Engineer: The target is a bacterial glutaredoxin, with this sequence: MTELYPHTEIKALIASNPIVVFGKGEQGQPMCGFTAKVQNVFEDLDLEYAMVNILKDSDLRAEMKTFSDWPTFPQVYLNGEFIGGCDIVLEMHENGQFIVE

The starting design is an 88-residue minibinder: NNEELKDKKLFRKAKFNIKHGFRDMILQIKDPNDKLPPKEEFEEQLQLVRNILIKALKKLKSKKYKKELKKVFKKEKKEAIKEYKKAQ

Modelled complex:
């Protein structure tokens, strides 16, 4: 059975973790290159992040379509705010723009 | 005035998100280690970026900003479709 993640549960997860990555694979075991690049950024900065593997939860994957309006994975939340996917994370890293509470 | 400044910030944020949303789609299309999304999935991705546009148009008050944002969306959409067809 697939675990359900309605919007309120997604919001609670995002609120309780400074960085949340919704992507393909597990922490340290990404299953796509873009999820890997995002994980590498946070790991290189020694920043903790919550990893949510959307490949294991098709209901969550579908729910994220309406929650974020973002076309691809990974999807990254920083301090409760959706910031984007791989492209934006790489650009922010290059510019030194990660501020985590 | 404060209303114009708020409207300008909304426009800039929406433009940024539309451009980066399409850029992420193009990166995925071009990645040799990733499967090209099926046509149905690609069309779903286009609609998700369109939703960013739709939500911004509901909040923006300036007709100039609305027109420019639609122009940005159309340009970026055309480029994403071009890259998808090229990769097929």
């Amino acid at each position: 059975m697939t675990e359900l993640y309605p919007h309120t549960e997604i919001k609670a997860l995002i609120a309780s973790n400074p960085i949340v990555v919704f992507g393909k694979g597990e922490q340290g075991q990404p299953m796509c290159g873009f999820t890997a690049k995002v994980q590498n950024v946070f790991e290189d900065l020694d920043l903790e992040y919550a990893m949510v593997n959307i490949l294991k939860d098709s209901d969550l994957r579908a729910e994220m379509k309406t929650f974020s309006d973002w076309p691809t994975f990974p999807q990254v939340y920083l301090n409760g705010e959706f910031i984007g996917g791989c492209d934006i994370v790489l650009e922010m890293h290059e510019n030194g723009q990660f501020i985590v509470e | 005035n404060n209303e114009e400044l708020k409207d300008k910030k909304l426009f800039r944020k929406a433009k940024f998100n539309i451009k980066h949303g399409f850029r992420d789609m193009i990166l995925q299309i071009k990645d040799p280690n990733d499967k090209l999304p099926p046509k149905e999935e690609f069309e779903e991705q286009l609609q998700l970026v369109r939703n960013i546009l739709i939500k911004a148009l509901k909040k923006l008050k300036s007709k100039k900003y609305k027109k420019e944002l639609k122009k940005v969306f159309k340009k970026e959409k055309k480029e994403a479709i071009k890259e998808y067809k090229k990769a097929q």

Where do they meet?

Analyst: The binder's first helix runs past the target's Trp70, Asp87, Ile88 and Glu91 and reaches its Phe34. The second helix lies against the target's Lys65 and the loop carrying Asp69, Trp70 and Pro71. Every structure here is computed, and every verdict on binding comes from a prediction about the interface, with nothing measured.

Engineer: In the binder's first helix, Leu27 rests against the target's Phe34. What does L27N do?

Analyst: Computed binding goes up sharply, and this mutant becomes the reference, the design that further swaps build on. Asn27 still touches Phe34, so the contacts don't explain the gain. A small polar side chain may suit a partly exposed spot.

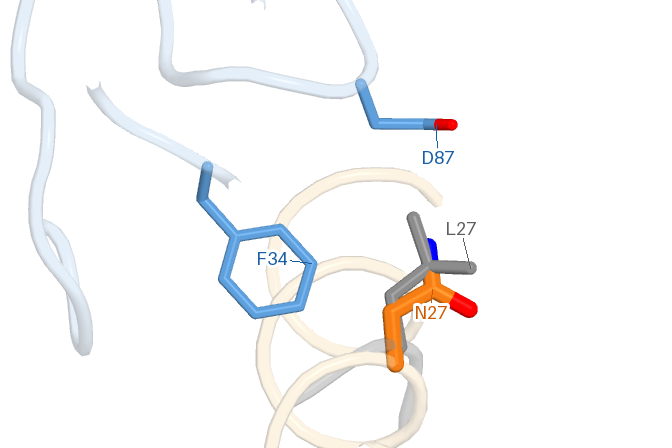
The L27N swap near target Phe34 and Asp87, with the old side chain gray, the new one orange and target residues blue. The close-ups each come from a single predicted structure, whose polar contacts are dashed; a bond that most other predictions lack is treated as absent in the text.

Engineer: Leu48, in the second helix, nestles among the target's Lys65, Thr66, Asp69, Trp70 and Pro71. What about L48Q?

Analyst: Predicted affinity is lower, so Leu48 stays. Glutamine loses touch with Thr66 and Asp69, and its polar amide probably fits this niche less well than leucine's branched hydrocarbon.

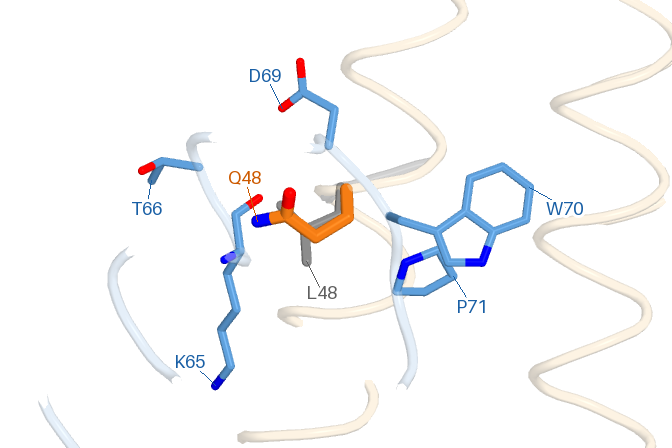
The L48Q swap with target Lys65, Thr66, Asp69, Trp70 and Pro71.

Engineer: Asn17 in the first helix contacts the target's Trp70, and Asp34 in the binder's loop grazes the target's Phe34. How do N17L and D34H fare together?

Analyst: They are predicted to boost binding greatly, and both enter the reference. Leu17 keeps the Trp70 contact and His34 settles against Phe34, though the binder's Glu41 loses a salt bridge to target Lys65. Both new side chains plausibly make better partners for aromatic rings, but the credit can't be divided.

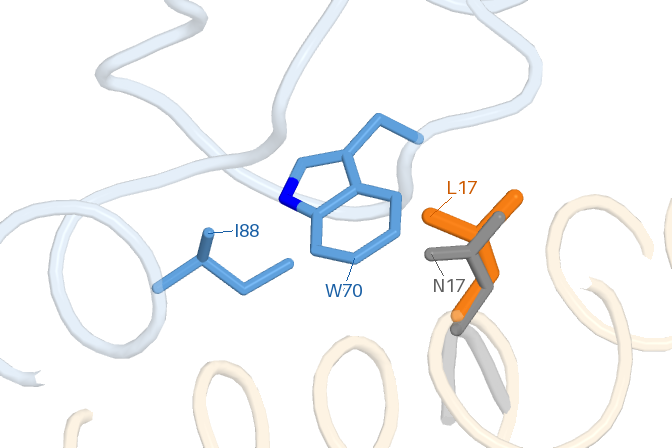
The N17L swap with target Trp70 and Ile88.

Engineer: In the first helix, Lys13 forms a salt bridge with target Glu81, and Phe16 leans on target Ile88. What happens with K13V and F16I?

Analyst: Computed binding holds about level, and the reference stands. Val13 has no lasting contact, Ile16 only brushes Ile88, and the binder's His20 loses its hydrogen bond to target Glu91. The binder's Asp24 gains contact with target Gly85. Either the lost contacts matter little or the changes offset each other.

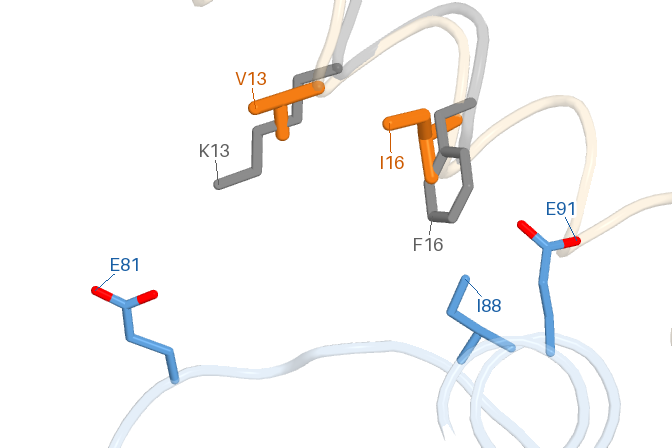
The F16I and K13V swaps with target Glu81, Ile88 and Glu91.

Engineer: On the second helix, Glu41 skims the target's Lys65 and Glu44 makes a salt bridge with it. What of E41K with E44Q?

Analyst: That mutant is far less likely to bind, by the model, so both glutamates remain. Neither new residue holds on to the target, and the binder's Arg23 loses its salt bridge to target Asp87. Removing two negative charges and adding a positive one near Lys65 is the likely cause, though neither swap is seen alone.

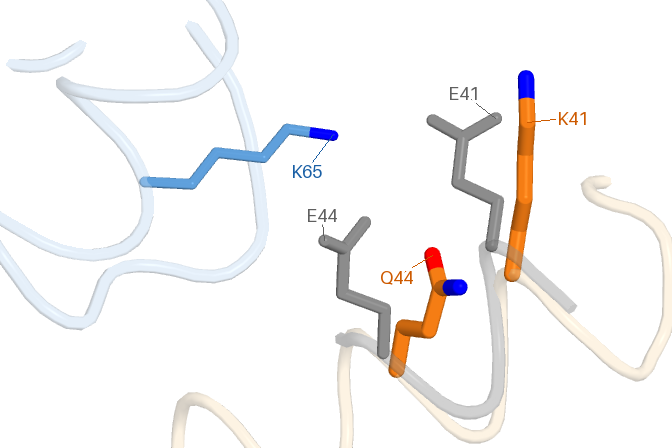
The E41K and E44Q swaps with target Lys65.

Engineer: Lys35, in the binder's loop, has no persistent contact with the target. And K35E?

Analyst: Predicted affinity is essentially unchanged, and Lys35 is kept. Glu35 makes no stable contact either, so the reversed charge is presumably too far away to matter.

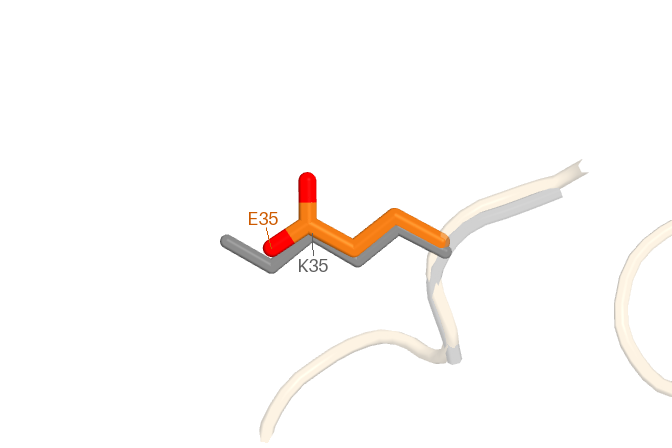
The K35E swap, with no target residue near enough to draw.

Engineer: Back to the binder's Phe16, against target Ile88. What does F16R do?

Analyst: It is computed to be favorable, and Arg16 joins the reference. Arginine keeps the Ile88 contact. The binder's His20 now also rests against target Glu91, while its Asp24 gives up a hydrogen bond to target Trp70. A positive charge may suit this acidic neighborhood, although Arg16 shows no salt bridge.

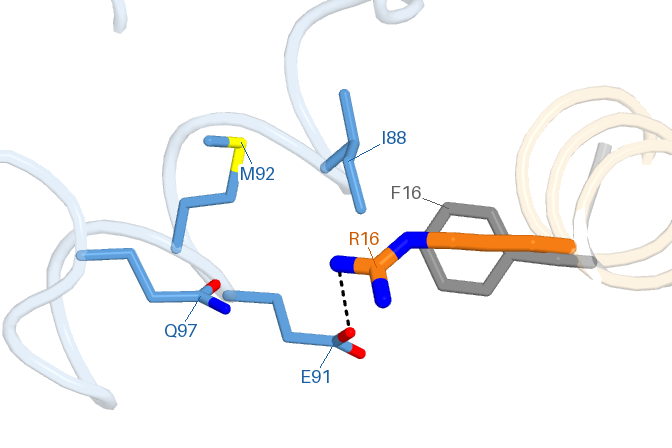
The F16R swap with target Ile88, Glu91, Met92 and Gln97.

Engineer: The binder's Leu17 and His34 sit against the target's Trp70 and Phe34, respectively. What about L17H with H34M?

Analyst: Computed binding hardly moves, so neither is carried forward. Both contacts survive, and His17 also reaches target Phe82 and hydrogen-bonds to the backbone of Ile83. The binder's Asp24 regains its bond to Trp70. Burying polar groups costs them their water, which may cancel the benefit, or the two swaps may offset each other.

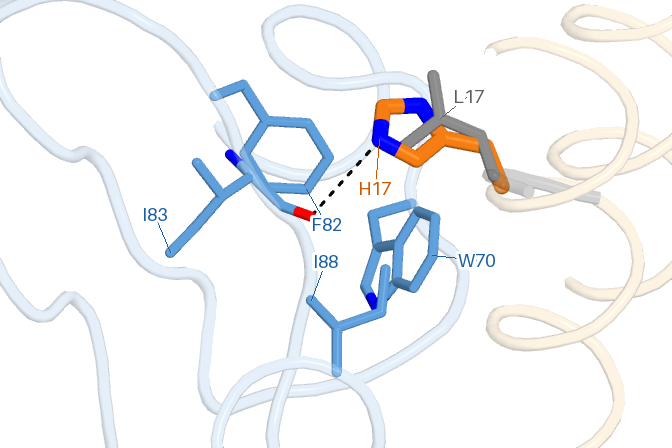
The L17H swap with target Trp70, Phe82, Ile83 and Ile88.

Engineer: His20, in the first helix, hydrogen-bonds to the target's Asp87 and Glu91 and touches Ile88. How does H20I fare?

Analyst: Predicted affinity is much lower, and the reference keeps His20. Ile20 contacts Trp70 and Ile88 but cannot hydrogen-bond to the acids, which likely explains much of the drop. Other binder residues shift too: Lys13 loses target Glu81, Asp24 trades the target's Cys86 backbone for Trp70, and Asn27 leaves Phe34 for Asp87.

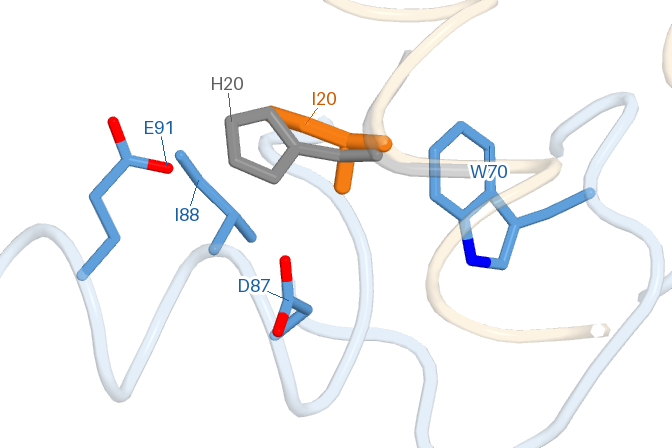
The H20I swap with target Trp70, Asp87, Ile88 and Glu91.

Engineer: Next door, the binder's Gly21 makes only glancing contact with target Trp70 and Pro71. What does G21T bring?

Analyst: A steep fall in computed binding, so glycine stays. Thr21 presses against both residues, but the binder's Gln45 loses its hydrogen bond to the Pro71 backbone and its Leu48 loses Trp70. The added bulk probably props the second helix away from the target's loop.

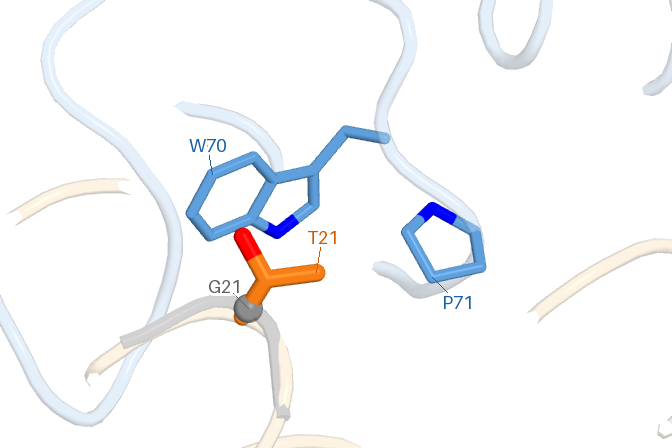
The G21T swap with target Trp70 and Pro71.

Engineer: Returning to the binder's Leu48, in its niche between target Lys65 and Pro71, what about L48M?

Analyst: It is predicted to diminish binding and is not kept. Methionine holds most of the contacts but misses Thr66. Since it is also hydrophobic, leucine's shape seems to count as well.

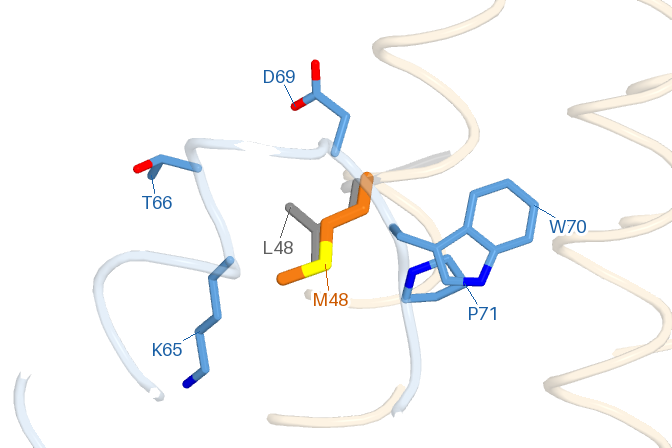
The L48M swap with target Lys65, Thr66, Asp69, Trp70 and Pro71.

Engineer: Asp31, in the binder's loop, lies against target Phe34. And D31S?

Analyst: Predicted affinity is about the same, leaving the reference as it is. Ser31 still meets Phe34, and the binder's Leu17 picks up target Phe82. The charge at position 31 appears dispensable.

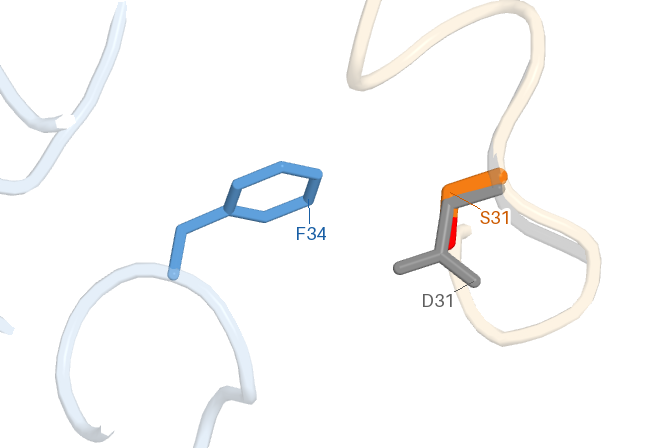
The D31S swap with target Phe34.

Engineer: The binder's Arg16 contacts target Ile88, and its Gly21 just reaches Trp70 and Pro71. What happens with R16Y and G21Y?

Analyst: The pair is computed to be highly unfavorable, and both are dropped. The model cannot place this binder reliably, so its contacts are unknown. Given the threonine result, crowding at position 21 is a reasonable suspect, but Tyr16 could contribute.

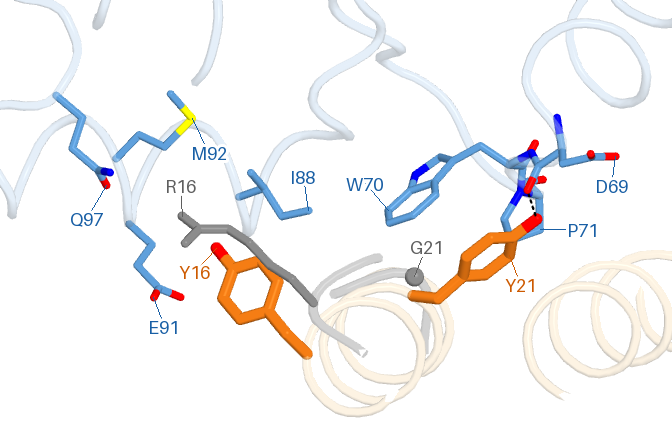
The R16Y and G21Y swaps with target residues including Trp70, Pro71, Ile88 and Glu91.

Engineer: The binder's Leu17 rests on target Trp70. What about L17E?

Analyst: Computed binding goes down, so Leu17 remains. Glu17 scarcely reaches Trp70, though the binder's His20 and Asp24 now engage it. The binder's Lys13 loses target Glu81, and Asp24 loses the Cys86 backbone. A negative charge probably sits poorly by this aromatic patch, where leucine and histidine both make contact.

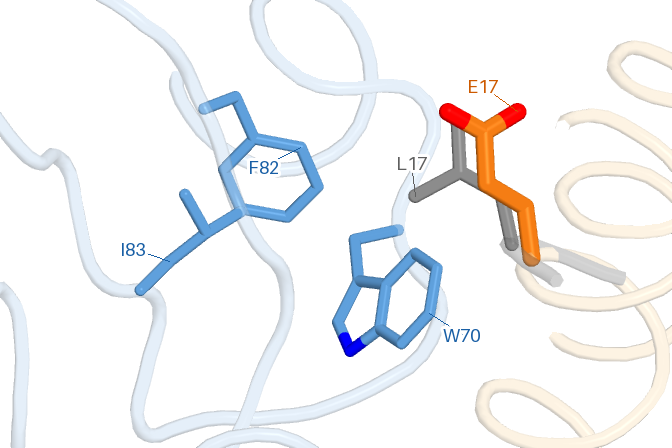
The L17E swap with target Trp70, Phe82 and Ile83.

Engineer: The binder's Leu48 has target Asp69 among its neighbors, along with Lys65, Thr66, Trp70 and Pro71. How does L48R do?

Analyst: By the model, this mutant is less likely to bind, and leucine stays. Arg48 forms a salt bridge with Asp69 but loses Lys65 and Thr66. All three replacements lose Thr66, suggesting that a snug fit here is worth more than a charge pair.

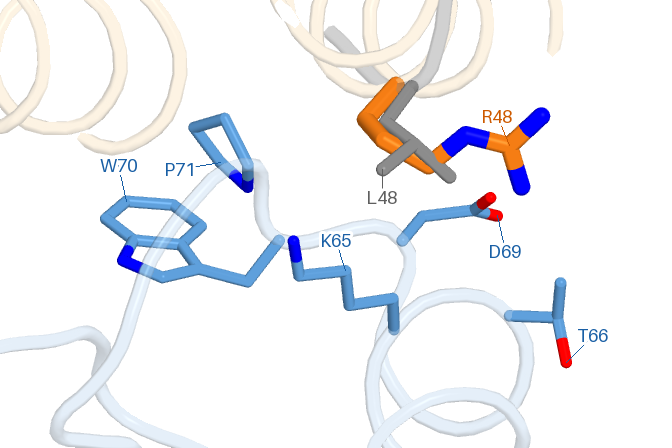
The L48R swap with target Lys65, Thr66, Asp69, Trp70 and Pro71.

Engineer: The binder's Arg16 lies along target Ile88. What does R16K do?

Analyst: Computed binding is about unchanged, and Arg16 is retained. Lys16 touches Ile88 too, so either long, positive side chain seems to serve.

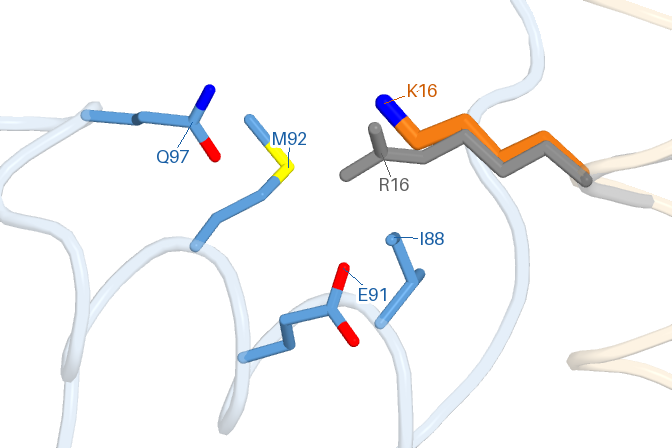
The R16K swap with target Ile88, Glu91, Met92 and Gln97.

Engineer: Which design comes out best overall?

Analyst: The one carrying F16R, N17L, L27N and D34H. Its predicted affinity is far higher than the starting design's, and the model is confident about its interface. Its sequence is: NNEELKDKKLFRKAKRLIKHGFRDMINQIKDPNHKLPPKEEFEEQLQLVRNILIKALKKLKSKKYKKELKKVFKKEKKEAIKEYKKAQ

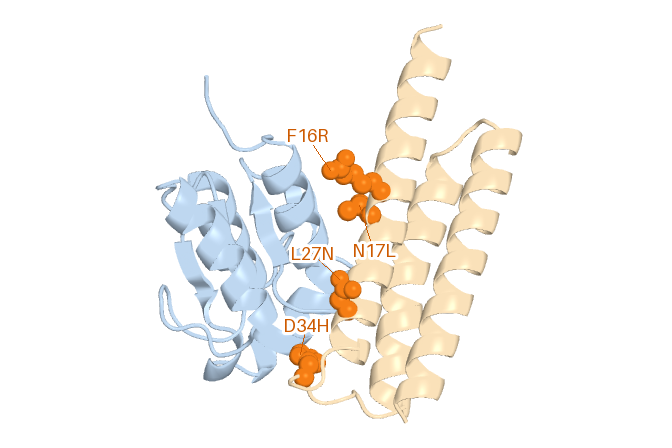
The whole final complex, with the target pale blue, the binder pale orange and side chains that differ from the start as orange spheres.

Engineer: So what does this target want from a binder?

Analyst: Around the target's Trp70 and Pro71, the predictions favor a close fit: leucine at binder position 48, glycine at 21, and an uncharged residue such as leucine at 17. Facing target Asp87, Ile88 and Glu91, they favor a hydrogen-bonding histidine at 20 and arginine or lysine at 16. Beside target Phe34, they prefer asparagine to leucine at 27, with histidine at 34 supported only as part of a pair. Near target Lys65, they favor keeping the glutamates at 41 and 44.

The binder's Asp24, Gln28, Gln45 and Lys55 also make polar contacts, but no mutant tests them, while positions 31 and 35 tolerate the swaps tried. The predictions argue against bulk at 21, a purely hydrophobic residue at 20, an acid at 17, longer or polar side chains at 48, and turning the acidic patch opposite Lys65 positive.